Engineer: The target is a bacterial SnoaL-like domain-containing protein: MLTQEAIKELAIDWYKKLDVHVPMVEVLPLLADAELEMVFPEATVYGYAGFEGWFQRVIRIFFDEVHTVKSVESEISGDKATVKVVVQWEASVWNAPEPFSKRIKCDAFQTWEVKLNDAGKVIISKYIVDGLEYHEGSATL

The starting antibody Fv, numbered sequentially along each chain, is: VH: EVQLQESGAELMKPGASVKISCKATGYSITSRYMEWIKQRPGHSLEWIGEIYPGTGRTYYNEKVKGKVTFTADASSNTAYMQLSSLTSEDSAVYYCARGKYYTGYWGQGTTLTVSS VL: DIELTQSPATLSVTPGDSVSLSCRASQSVLMAVHWYQQKSHESPRLLIKYASESMSGIPSRFSGSGSGTDFTLSINSVETEDFGVYFCQQRDSFSKTFGGGTKLDIK

Analyst: All structures and binding changes here are computed, not measured.

Engineer: The first mutant changes light Ser28 to Ala, Ala32 to Ser and Asp92 to Thr. Ser28 and Ala32 make backbone hydrogen bonds to target Lys8 and Lys70, respectively. Asp92 pairs with Lys8 and bonds to Val72's backbone. What happens?

Analyst: Together they are predicted to weaken binding sharply, and no reliable pose emerges. Losing the charge opposite Lys8 may contribute, but the substitutions cannot be separated.

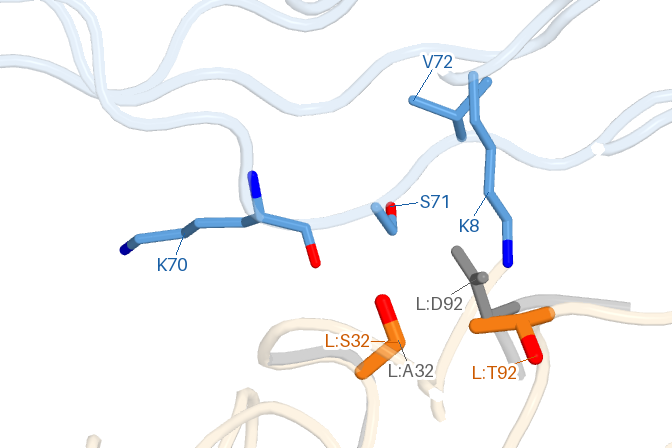
Light Asp92 to Thr and Ala32 to Ser are overlaid on the parent's pose near target Lys8 and Lys70 to Val72, with old side chains gray, new ones orange and target residues blue. These views use one predicted model apiece and draw its polar contacts as dashes; a bond that most other predictions lack is treated as absent in the text.

Engineer: What about light Leu30 to Phe? In CDR-L1, the leucine rests against target Lys70, Ser71 and Val72.

Analyst: That is predicted to strengthen binding, and it becomes the parent. Phenylalanine keeps those contacts and adds Lys8, Ile12 and Val69. Its larger nonpolar ring probably fills the space between the target's helix and strand.

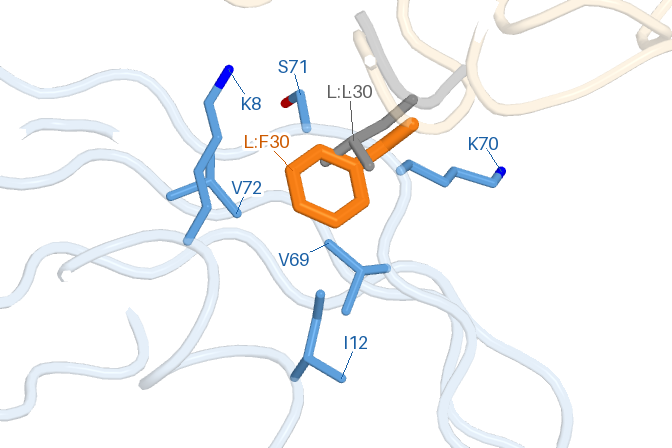
Light Leu30 to Phe is shown with target Lys8, Ile12 and Val69 to Val72.

Engineer: And light Phe30 to Met, replacing the ring that spans helix and strand?

Analyst: Binding is predicted to weaken greatly. Methionine reaches Lys8, Ile12 and Val69 but loses Lys70 through Val72, suggesting a flexible chain cannot cover the same surface.

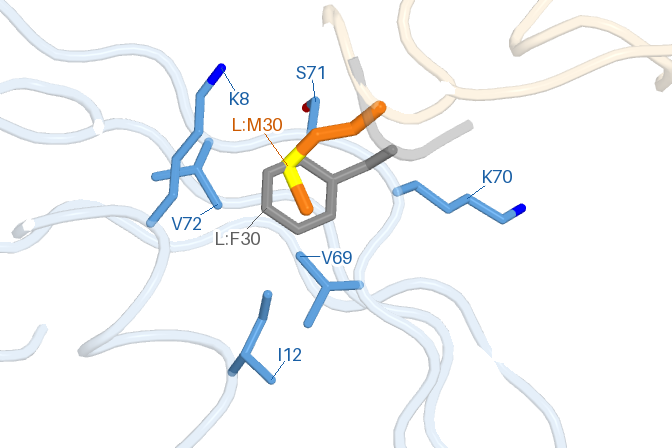
Light Phe30 to Met is shown with target Lys8, Ile12 and Val69 to Val72.

Engineer: Next come heavy Tyr33 to Trp, heavy Lys100 to His and light Phe94 to Arg. In this parent, Tyr33 has no stable contact, Lys100 sits near target Lys84, and Phe94 grazes Glu73.

Analyst: The combination is predicted to strengthen binding, so all three carry forward. Arg94 forms salt bridges with Glu73 and Glu75, His100 only brushes Lys84, and Trp33 finds no lasting partner. Added attraction and reduced repulsion are both plausible, though neither is isolated.

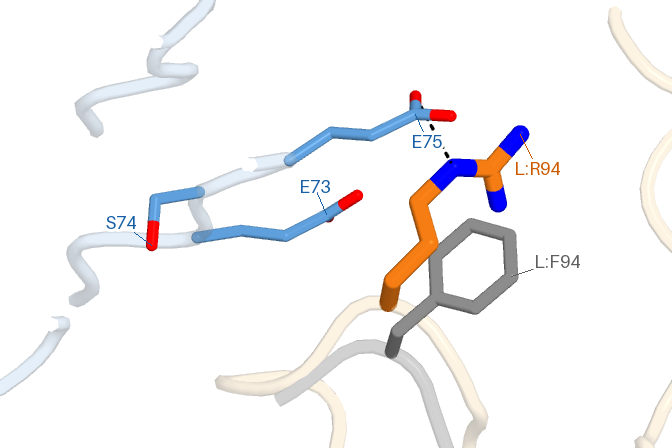
Light Phe94 to Arg is shown with target Glu73, Ser74 and Glu75.

Engineer: How about light Asp92 to Pro? This CDR-L3 aspartate pairs with target Lys8, lies against Ser71 and bonds to Val72's backbone.

Analyst: It is predicted to weaken binding severely. Proline merely skims Ser71 through Ser74, and light Arg94 loses its bridge to Glu73. Besides removing a charge and a hydrogen bond, proline may distort the loop.

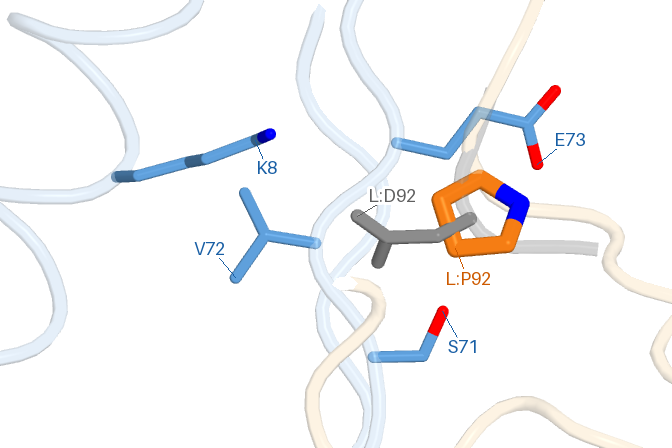
Light Asp92 to Pro is shown with target Lys8 and Ser71 to Glu73.

Engineer: Take light Phe30 to Tyr, where the ring touches target Lys8, Ile12 and Val69 through Val72.

Analyst: This is predicted to weaken binding substantially. Only the Ser71 contact disappears, which hardly explains so large a drop. The added hydroxyl may be poorly accommodated in a snug, partly nonpolar site.

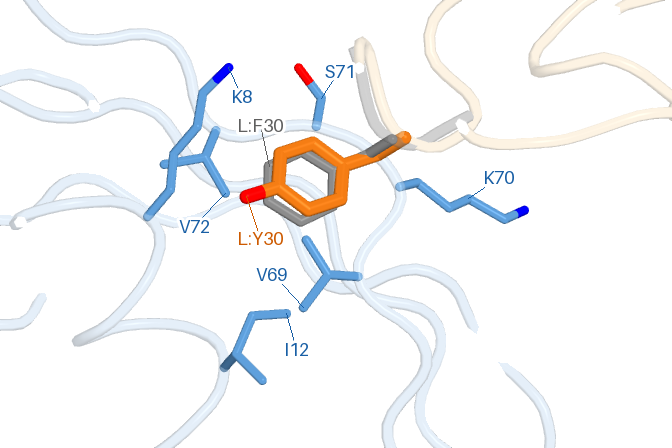
Light Phe30 to Tyr is shown with target Lys8, Ile12 and Val69 to Val72.

Engineer: What does light Tyr50 to Trp do? That CDR-L2 tyrosine lies against target Lys70 and Val86.

Analyst: Tryptophan is predicted to strengthen binding and joins the parent. It keeps both contacts and adds Ser71. The broader ring likely covers more of the strands, including the lysine's hydrocarbon stem.

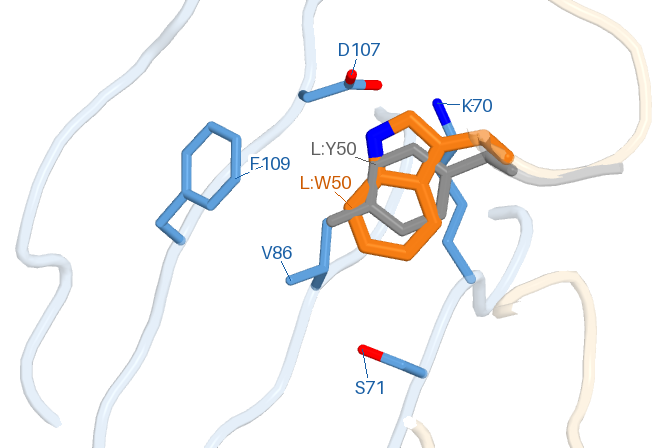
Light Tyr50 to Trp is shown with target Lys70, Ser71, Val86, Asp107 and Phe109.

Engineer: Suppose light Phe30, still bridging the target's helix and strand, returns to Leu.

Analyst: The reversal is predicted to weaken binding. Leucine misses Ile12 and Val69, and a new hydrogen bond from light Asp92 to target Ser71 apparently cannot make up for that nonpolar packing.

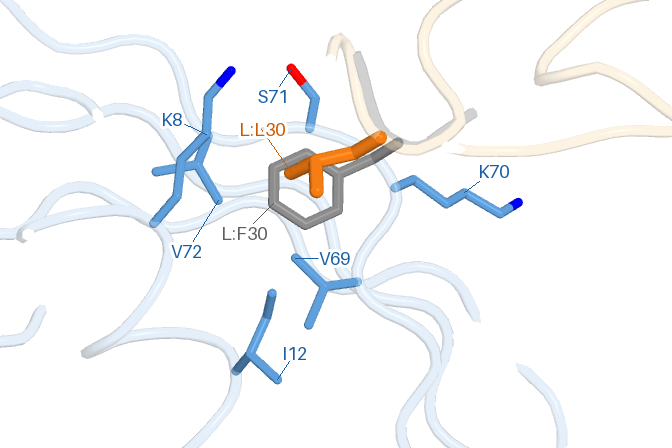
Light Phe30 to Leu is shown with target Lys8, Ile12 and Val69 to Val72.

Engineer: Consider light Phe30 to Ile, Arg91 to Thr and Ser93 to Gly. Phe30 reaches across to target Ile12, while the other two just brush Glu73.

Analyst: These are predicted to weaken binding. Isoleucine loses Ile12, Thr91 and Gly93 remain marginal, and light Asp92 gains a bond to Ser71. Shorter reach at position 30 fits the leucine result, though the other substitutions may contribute.

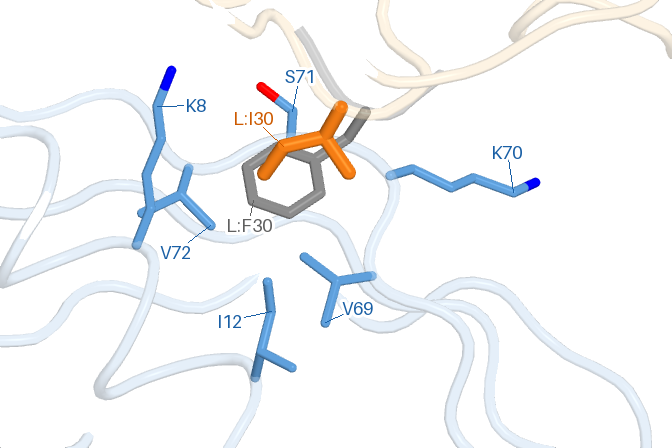
Light Phe30 to Ile is shown with target Lys8, Ile12 and Val69 to Val72.

Engineer: Now heavy Arg57 to Ile, light Glu53 to Ser and light Arg94 to Tyr. They currently pair with target Glu75, Lys70 and Glu73, respectively, and Glu53 also sits near Asp107.

Analyst: This mutant is predicted to weaken binding considerably. All those salt bridges vanish, leaving Tyr94 grazing Glu73. Their combined loss probably outweighs any relief from repulsion with Asp107.

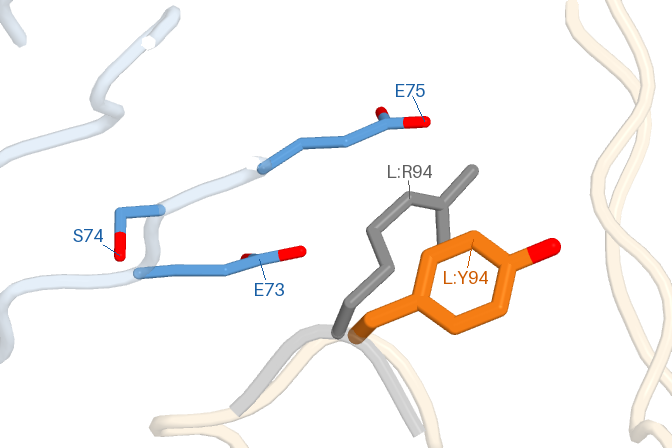
Light Arg94 to Tyr is shown with target Glu73, Ser74 and Glu75.

Engineer: What of light Met31 to Asn, Asp92 to Asn and Lys96 to Arg? Met31 contacts target Lys70 through packing and a backbone bond, Asp92 pairs with Lys8, and Lys96 with Glu73.

Analyst: They are predicted to weaken binding drastically. The pose is too uncertain to read contacts from. Neutralizing Asp92 is one suspect, but only one of several.

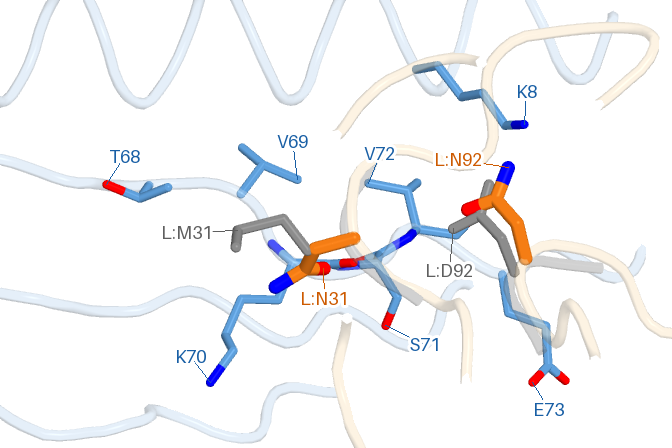
Light Asp92 to Asn and Met31 to Asn are overlaid on the parent's pose near target Lys8 and Thr68 to Glu73.

Engineer: And heavy Arg57 to Lys with light Phe30 to Tyr and Trp50 to Leu? Arg57 pairs with target Glu75, Phe30 spans helix and strand, and Trp50 covers Lys70, Ser71 and Val86.

Analyst: Binding is predicted to weaken steeply, with no dependable placement on the target. Tyr30 is unfavorable even alone, and shrinking position 50 may compound that.

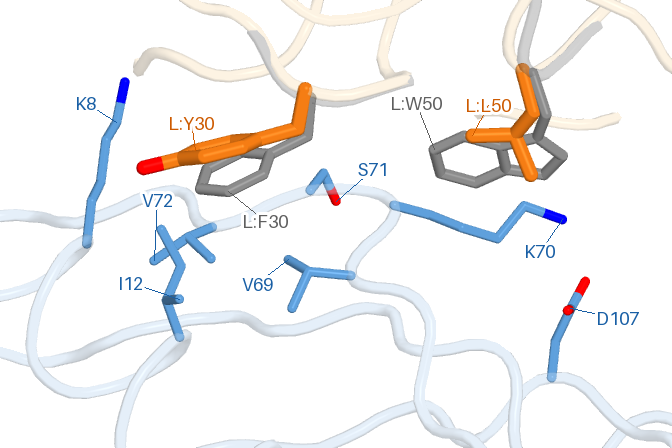
Light Phe30 to Tyr and Trp50 to Leu are overlaid on the parent's pose near target Lys8, Ile12, Val69 to Val72 and Asp107.

Engineer: Take light Gln27 to Lys, Asp92 to Asn and Lys96 to Phe. Gln27 grazes target Lys8, while Asp92 and Lys96 form salt bridges with Lys8 and Glu73, respectively.

Analyst: The set is predicted to weaken binding greatly. Asn92 retains the Ser71 contact and Val72 backbone bond, but both salt bridges go. Phe96 only skims Glu73, and Lys27 has no stable partner. The missing charge pairs are the likely cause.

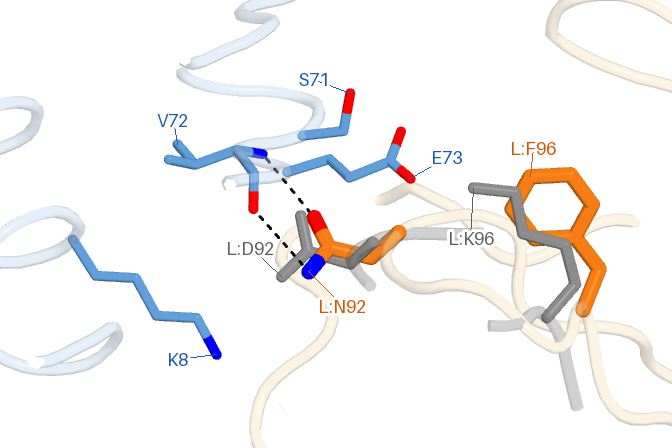
Light Asp92 to Asn and Lys96 to Phe are shown with target Lys8 and Ser71 to Glu73.

Engineer: What about light Asp92 to Glu alone, at the position contacting target Lys8, Ser71 and Val72?

Analyst: It is predicted to weaken binding. Yet glutamate keeps the salt bridge and backbone bond, hydrogen-bonds to Ser71 and packs against Val72, while heavy Tyr59 gains a bond to Glu75. The contacts don't explain the result, though the longer side chain may be strained.

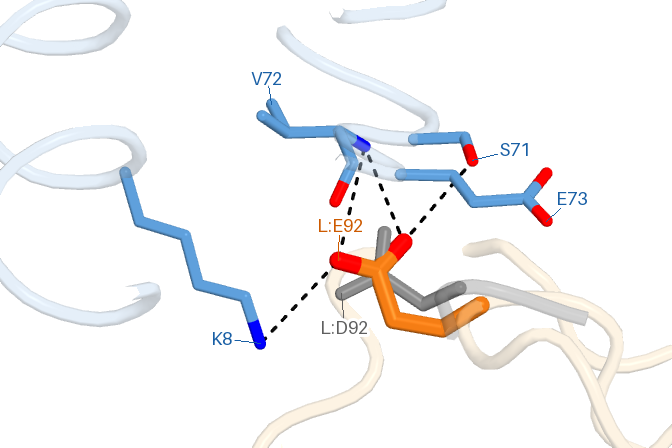
Light Asp92 to Glu is shown with target Lys8 and Ser71 to Glu73.

Engineer: Suppose light Phe30 goes to Leu, Trp50 to Tyr and Arg94 to Phe. Their present partners include target Ile12, Ser71 and Glu73, respectively.

Analyst: Restoring the starting light chain is predicted to weaken binding sharply. Leu30 loses Ile12 and Val69, and Tyr50 loses Ser71. Phe94 lies along Glu73 to Glu75 without a salt bridge, and heavy Glu50 now sits near the like-charged Glu73. The losses probably add up.

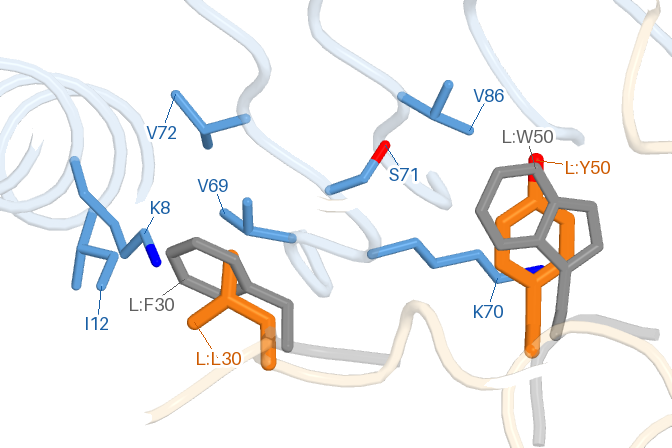
Light Phe30 to Leu and Trp50 to Tyr are shown with target Lys8, Ile12, Val69 to Val72 and Val86.

Engineer: Which design comes out best overall?

Analyst: The one combining heavy Trp33 and His100 with light Phe30, Trp50 and Arg94. It has a confidently modelled interface and is predicted to bind far more strongly than the start.

Its sequence is: VH: EVQLQESGAELMKPGASVKISCKATGYSITSRWMEWIKQRPGHSLEWIGEIYPGTGRTYYNEKVKGKVTFTADASSNTAYMQLSSLTSEDSAVYYCARGHYYTGYWGQGTTLTVSS VL: DIELTQSPATLSVTPGDSVSLSCRASQSVFMAVHWYQQKSHESPRLLIKWASESMSGIPSRFSGSGSGTDFTLSINSVETEDFGVYFCQQRDSRSKTFGGGTKLDIK

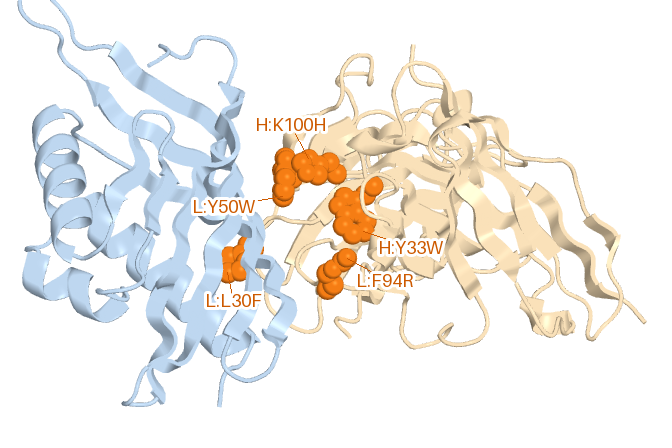
The final complex shows the target in pale blue and the binder in pale orange, with side chains that differ from the start as orange spheres.

Engineer: So what does this target want from a binder?

Analyst: The predictions favor aromatic packing flanked by complementary charges. Light Phe30 fits between the target's Lys8 and Ile12 helix and its Val69 to Val72 strand. Light Trp50 covers Lys70, Ser71 and Val86, while heavy Tyr101, never varied, rests on Val86 and Phe109. Light Met31 and Ala32 hold Lys70 backbone to backbone.

Acidic light Asp92 and Glu53 meet target Lys8 and Lys70. Basic light Arg94 and Lys96 meet Glu73, and heavy Arg57 meets Glu75, though these three and Glu53 are only ever changed in groups. The predictions argue against stripping those charges, against aliphatic residues or tyrosine at light 30, and against replacing light Asp92, even with glutamate.